The target was a collagen-like protein from Sinomicrobium, possibly a single domain of it, and the binder was a nanobody.

Target sequence: MKRILALLVVTSLAFVSCEGDQGPPGEDGLDGAIGTTYDFFVDFNESNGYSHTLLFADKGIEVFESDGVLVYRSSEYYEDPEGEIDIWKPLSQRVYFTNGDILEYDFEHTFGEVNIFLGGNIEDFGTLSDEYTQNQLFRIIVAPSDFINNANVNLNDYNSVVKELQSYKLNRQ

Starting nanobody: EVQLVESGGGLVQTGDSLRLSCAASGSTIPFFMMAWFRQAPGKQRELVARVSLSGRTYYADFAKVRFTISRDTAKQTVYLQMSSLRPEDTAVYYCAVKLDGLDYWGQGTQVTVSS

Folding the sequences together gives this model.
């Protein structure tokens, strides 16, 4: 499971989402956090109900009612000469175990918050190894609802989503 | 201000049923996660069950068969139906909700199950 190294990779990728930008996001109210990515780690424990809530205002991210939220999880990375590159897969995400257990990572959101939580058919999440519950890496992307609902956008292909969202943002300039 | 008002606790006998209620107020938006925790004397607080905004549930192992969590989002209320109560279920039961990234807790309601 990812640990300190995954945190370092997350930090370097976060620079990409915010680098070069010296001012606040967006010029009009509809351009708030469009295209913004935010990376974070979650520990799922009994004490937090195997869930995590993130408040966008605490991170300086303004999300409008016309926006939606995409969530991705990385459990793997590959190495490239410039560093480690996370492999992002979308939520809802399922892990299938050989004993027939299914672990699900799922989320719900409003324009102000996102909640990430465990599900599936597992009776006791406390029996999961730390690899599935501790230091779990997530990425949030804020995108307009019409972009998210566009049938021509493949939300399962993270790199395509980032590229298409960048094009969407530039076309509104 | 968010306030949680728990009710329905009391003294019951082994095998009895009991329904706990927790009314949450102080917000016009729905709570994402509503939960019940319990704490027996000398023990750590432990999760009993939680329910997401869309109704997705999770139960601690001791609660799976005998307890049912539910919520009424319009009333901002979470319930815990407890059946076939046992002396080891004796504890203070706490309601918990999340709003705006913060956890809020009720004062707790005592459940005592006599043998």
């Amino acid at each position: 499971m990812k640990r300190i190294l995954a945190l370092l990779v997350v930090t370097s990728l976060a620079f990409v989402s915010c680098e070069g930008d010296q001012g606040p996001p967006g010029e009009d109210g509809l351009d708030g956090a469009i295209g913004t990515t935010y990376d974070f780690f979650v520990d799922f424990n009994e004490s937090n109900g195997y869930s995590h809530t993130l408040l966008f205002a605490d991170k300086g991210i303004e999300v409008f009612e016309s926006d939606g939220v995409l969530v991705y999880r990385s459990s793997e990375y590959y190495e490239d000469p410039e560093g480690e590159i996370d492999i992002w897969k979308p939520l809802s995400q399922r892990v299938y175990f050989t004993n027939g257990d299914i672990l699900e990572y799922d989320f719900e959101h409003t324009f102000g918050e996102v909640n990430i939580f465990l599900g599936g058919n597992i009776e006791d999440f406390g029996t999961l190894s730390d690899e599935y519950t501790q230091n779990q890496l997530f990425r949030i992307i804020v995108a307009p609802s019409d972009f998210i609902n566009n049938a021509n956008v493949n939300l399962n292909d993270y790199n395509s989503v980032v590229k298409e969202l960048q094009s969407y943002k530039l076309n509104r300039q | 201000e968010v306030q949680l008002v728990e009710s329905g606790g009391g003294l019951v006998q082994t095998g009895d049923s009991l329904r706990l209620s927790c009314a949450a107020s102080g917000s016009t938006i729905p709570f994402f996660m509503m939960a019940w925790f319990r704490q027996a004397p000398g023990k750590q607080r432990e999760l009993v069950a939680r329910v997401s905004l869309s109704g997705r549930t999770y139960y601690a192992d001791f609660a799976k068969v005998r307890f049912t969590i539910s919520r009424d989002t319009a009333k901002q209320t979470v319930y815990l139906q407890m059946s076939s109560l046992r002396p080891e279920d004796t504890a203070v039961y706490y309601c918990a909700v999340k709003l705006d990234g913060l956890d809020y807790w009720g004062q707790g309601t005592q459940v005592t199950v006599s043998s």

The site comprised strands bearing acidic E104, D106, E108 and E113 and aromatic F117, flanked by target residues 46–50 and 123–126. Both chains are numbered sequentially, without an antibody scheme. All structures and outcomes were computed, with the predicted interface as the basis for comparison, and none was measured. Each candidate was built from the best design so far, the baseline, and judged against it.

The first candidate carried L99Y in CDR3, where the leucine only grazed target E113. The prediction was essentially unchanged. Tyrosine made the same marginal contact, so its ring apparently added little, and the baseline stood.

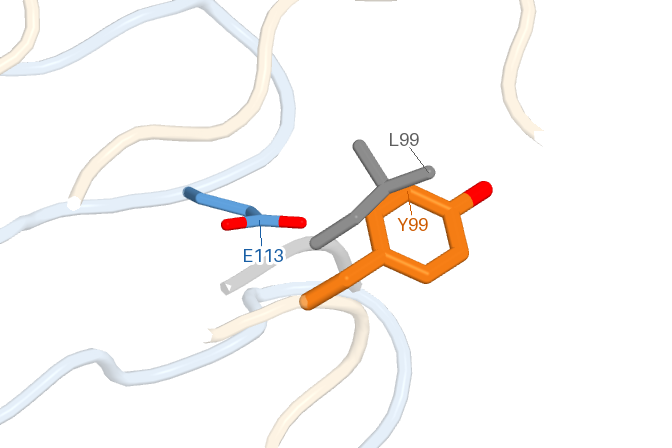
L99Y beside target E113, with the old side chain gray, the new one orange and target residues blue. The close-ups each come from a single predicted structure, whose polar contacts are dashed; the text counts only contacts that most of the models share.

The second candidate paired S54D with R56H in CDR2. S54 had hydrogen-bonded to target E108, while R56 formed salt bridges with target E104 and D106 and rested on F117. Neither gain nor loss was predicted, and the pair was dropped. D54 kept a backbone bond to E108 despite their like charges, and H56 retained only the F117 contact. The salt bridges may have mattered less than their chemistry suggested.

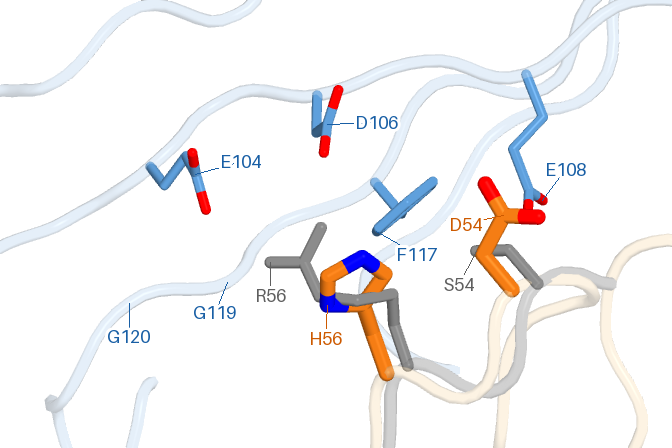
R56H and S54D near target E104, D106, E108 and F117.

Next came I29L in CDR1 and S52T in CDR2. I29 had no consistent target contact, whereas S52 hydrogen-bonded to target E108 and lay against F117. A large predicted gain made this the new baseline. T52 stayed on F117 without the hydrogen bond, L29 made no steady contact, and binder Y58 newly engaged target D124. Threonine's extra methyl group may have helped seat the loop, but the contacts did not clearly explain the gain, and neither replacement was tested alone.

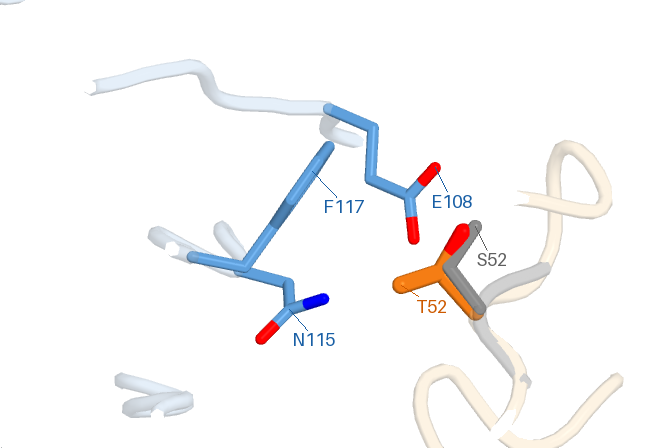
S52T near target E108, N115 and F117, with the old binder laid onto the new pose.

The fourth candidate combined S54N, at the serine bonded to target E108, with D100H. D100 had touched target L55 and made a backbone hydrogen bond to the similarly charged E113. The result was a predicted tie, leaving the baseline in place. N54 preserved the bonding to E108, and H100 kept its predecessor's contacts without the charge conflict, suggesting that this repulsion had cost little.

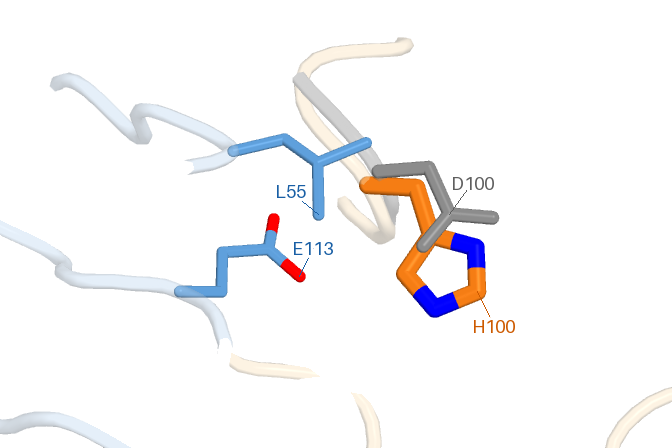
D100H beside target L55 and E113.

K98R, L99F and G101Y then altered CDR3 together. The old residues made only glancing contacts: K98 with target N48, S51 and T53, L99 with E113, and G101 with T53, L55 and E113. The candidate suffered a large predicted loss. R98 bonded to the backbone of target S47, F99 met L55 and E113, and Y101 reached D58, while binder Y58 left target D124. The added bulk or the missing glycine may have strained the loop, although the contacts did not establish this.

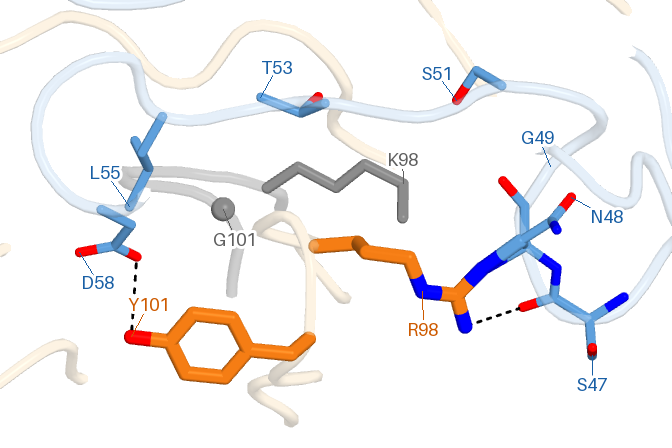
K98R and G101Y near target S47, N48, L55 and D58.

The sixth candidate carried R56N, Y58N and Y59F. Besides the salt-bridging R56, these replaced Y58, which lay against target Y50, D124 and F125 and hydrogen-bonded to D124 and the F125 backbone, and Y59, which brushed E123. The predicted loss was large. N56 touched only F117, N58 touched only F125, and F59 stayed peripheral. Because R56H had been tolerated, removal of the ring and hydroxyl at position 58 was the likeliest cause.

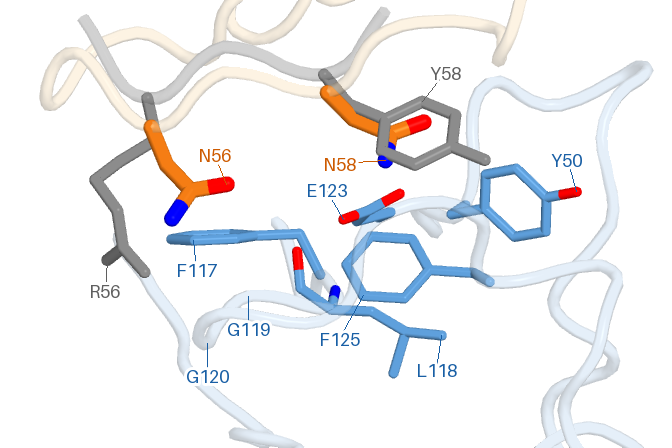
Y58N and R56N near target Y50, F117 and F125.

M33F, K98R and L102E followed. M33 had skimmed target N48 and S51, K98 had skimmed those residues and T53, and L102 had no regular partner. This candidate came out level in the prediction and was set aside. F33 settled against target N48, G49 and S51, R98 bonded to the backbones of N48 and S51, and E102 remained unengaged. Binder Y58 lost target D124, but whether that offset the new contacts was unclear.

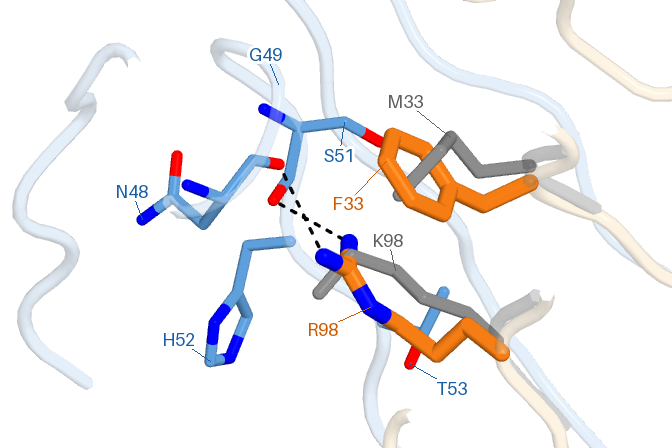
K98R and M33F near target N48, G49, S51 and T53.

The eighth candidate introduced T52M, R56D and K98L. T52 and R56 had both rested on target F117, with R56 also pairing with E104 and D106, while K98 sat lightly by N48, S51 and T53. A predicted loss resulted. M52 extended to target S51 and L98 met N48, but D56 placed a negative charge beside E104. Repulsion was a plausible cause, though the other replacements could have contributed.

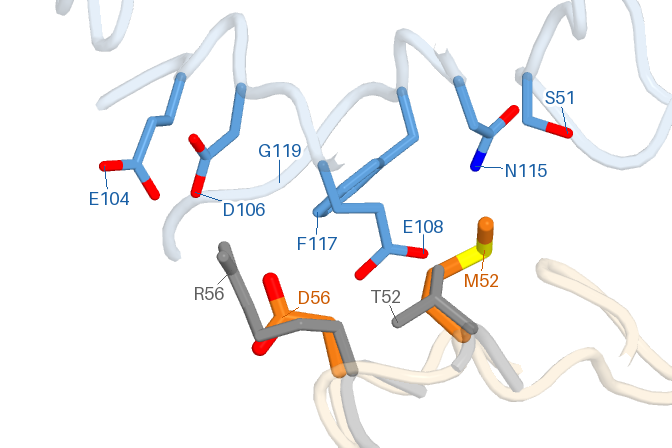
R56D and T52M near target S51, E104, D106 and F117.

Y59H was tested alone, at a residue in slight contact with target E123. It made no appreciable predicted difference and was not kept. Histidine was equally peripheral. Elsewhere, binder T52 gained a hydrogen bond to target E108, and binder K64 lost one to the E123 backbone.

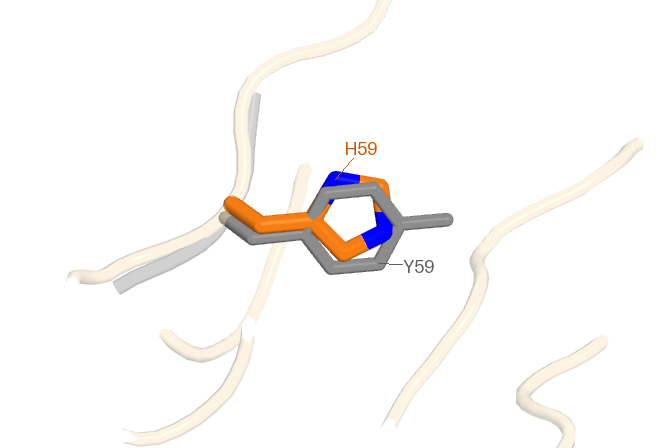
Y59H, with no target residue close enough to be drawn.

R56A removed the long, charged side chain that reached target E104 and D106 across F117. The prediction held steady, and the baseline was retained. Alanine still touched F117 but formed no salt bridges, showing that these were dispensable in the model. Exposed charge pairs often contribute little because water competes for both partners.

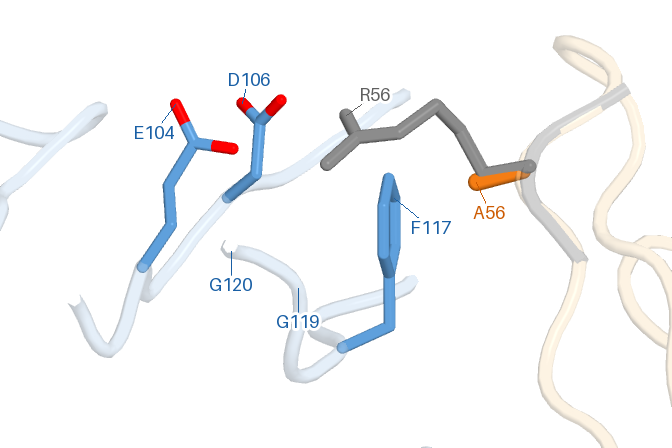
R56A near target E104, D106 and F117.

The eleventh candidate carried F32L in CDR1, where the ring had contacted target E108, H109, T110, E113 and N115. It produced a predicted gain and became the baseline. L32 lay against E113, V114 and N115 and added a backbone hydrogen bond to N115. The smaller side chain probably let the loop approach that strand more closely. Binder T52 also bonded to target E108, while binder Y58 gave up its bond to D124, which was evidently not essential.

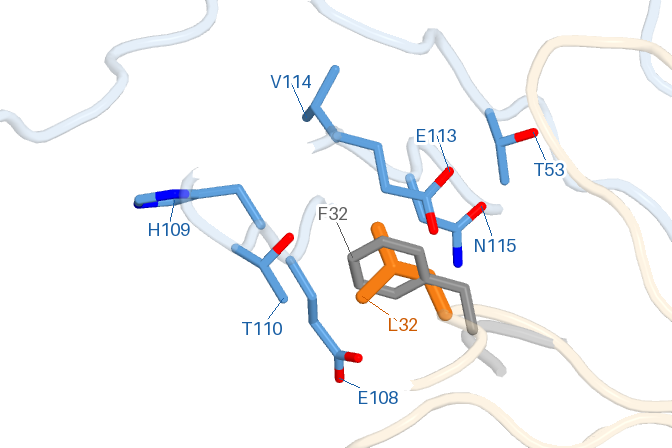
F32L near target E108, H109, T110, E113, V114 and N115.

Y58W enlarged the residue that lay against target Y50 and F125 and hydrogen-bonded to the F125 backbone. On its own, this replacement caused a predicted loss. Tryptophan kept both aromatic neighbors but lacked the hydrogen bond, suggesting that the position depended on tyrosine's hydroxyl or its particular shape.

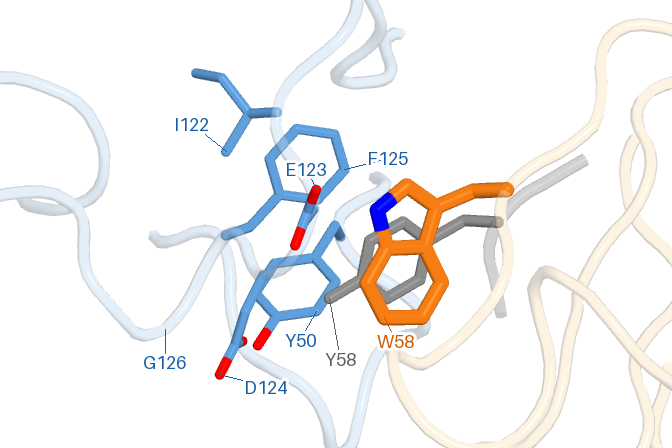
Y58W near target Y50, D124 and F125.

The thirteenth candidate combined L53V, S54D and Y58S. L53 and S54 had both hydrogen-bonded to target E108, and Y58 had engaged Y50 and F125. The outcome was a large predicted loss. No reliable binding arrangement emerged, so new contacts could not be assigned. S54D had been tolerated earlier, which cast more suspicion on Y58S, although L53V could not be excluded.

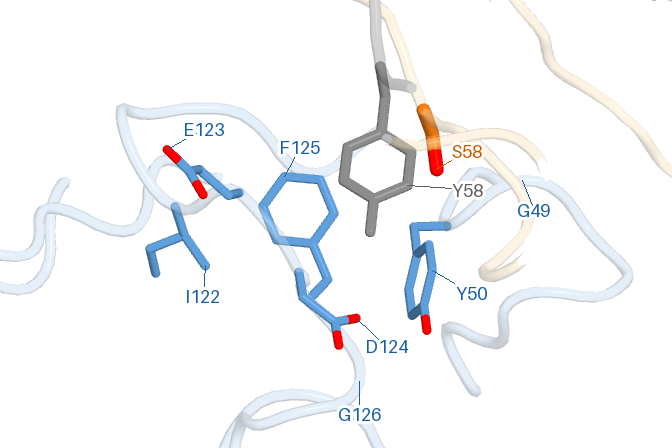
Y58S near target Y50, D124 and F125.

M33L, S54F and L99Y were then made together. M33 had grazed target N48, S51 and N115, S54 had bonded to E108, and L99 had grazed E113. With a predicted gain, this candidate took over as the baseline. L33 nestled against target S51, and F54 lay on E108 while keeping the backbone bond. Binder L32 extended its contacts to target E108, H109 and T110. Y99 remained marginal and had been neutral alone, so closer packing at position 33, position 54 or both was the likelier explanation.

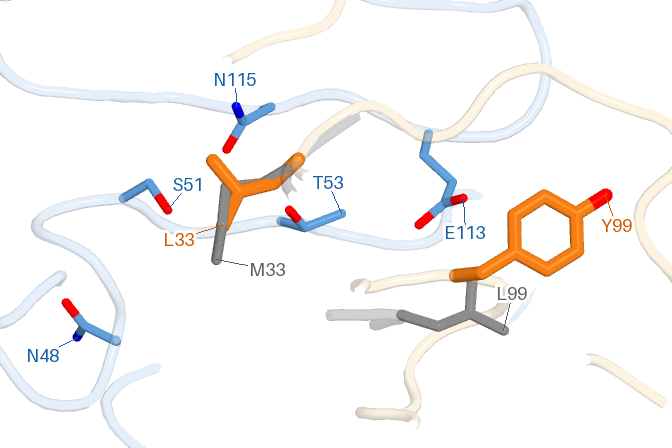
M33L and L99Y near target N48, S51, E113 and N115.

Another candidate paired Y58S with G101S, replacing the tyrosine held against target Y50 and F125 and a glycine that brushed L55 and E113. The model predicted a large loss. S58 scarcely reached F125, and S101 made only faint contacts around target L55. Binder D100 also lost its backbone bond to target E113. The result matched every other replacement of Y58, though losing the glycine may have added to it.

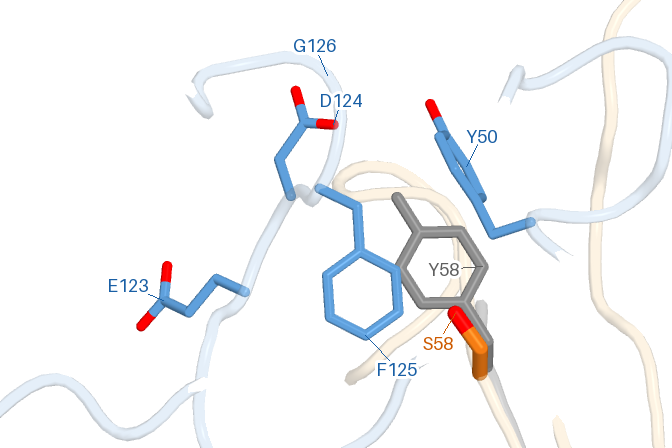
Y58S near target Y50, D124 and F125.

The best design was therefore the fourteenth candidate, carrying I29L, F32L, M33L, S52T, S54F and L99Y. It showed a large predicted gain over the start and a confidently modelled interface, in which binder L29 also touched target F111.

Final nanobody: EVQLVESGGGLVQTGDSLRLSCAASGSTLPFLLMAWFRQAPGKQRELVARVTLFGRTYYADFAKVRFTISRDTAKQTVYLQMSSLRPEDTAVYYCAVKYDGLDYWGQGTQVTVSS

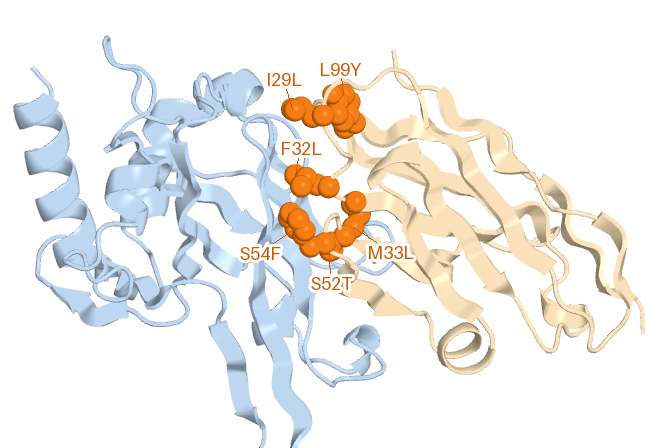
The final complex, with the target pale blue, the binder pale orange and side chains that differ from the start as orange spheres.

Against this target, the predictions favored tyrosine at binder position 58, lying against target Y50 and F125 and bonding to the F125 backbone. They preferred leucine to phenylalanine at position 32, beside target E113 to N115. Threonine at 52 on target F117, leucine at 29 and 33, and phenylalanine at 54 were favored as parts of combinations. Backbone hydrogen bonds from binder positions 53 and 54 to target E108, and from 100 to E113, persisted in the best design.

Although the site was acidic, the predictions did not require a positive charge at binder position 56. They disfavored every candidate that replaced Y58, as well as those with aspartate at 56 or a substitute for G101, though these latter changes were never isolated. Overall, they favored close packing and well-placed hydrogen bonds, and extra contacts alone did not ensure a gain.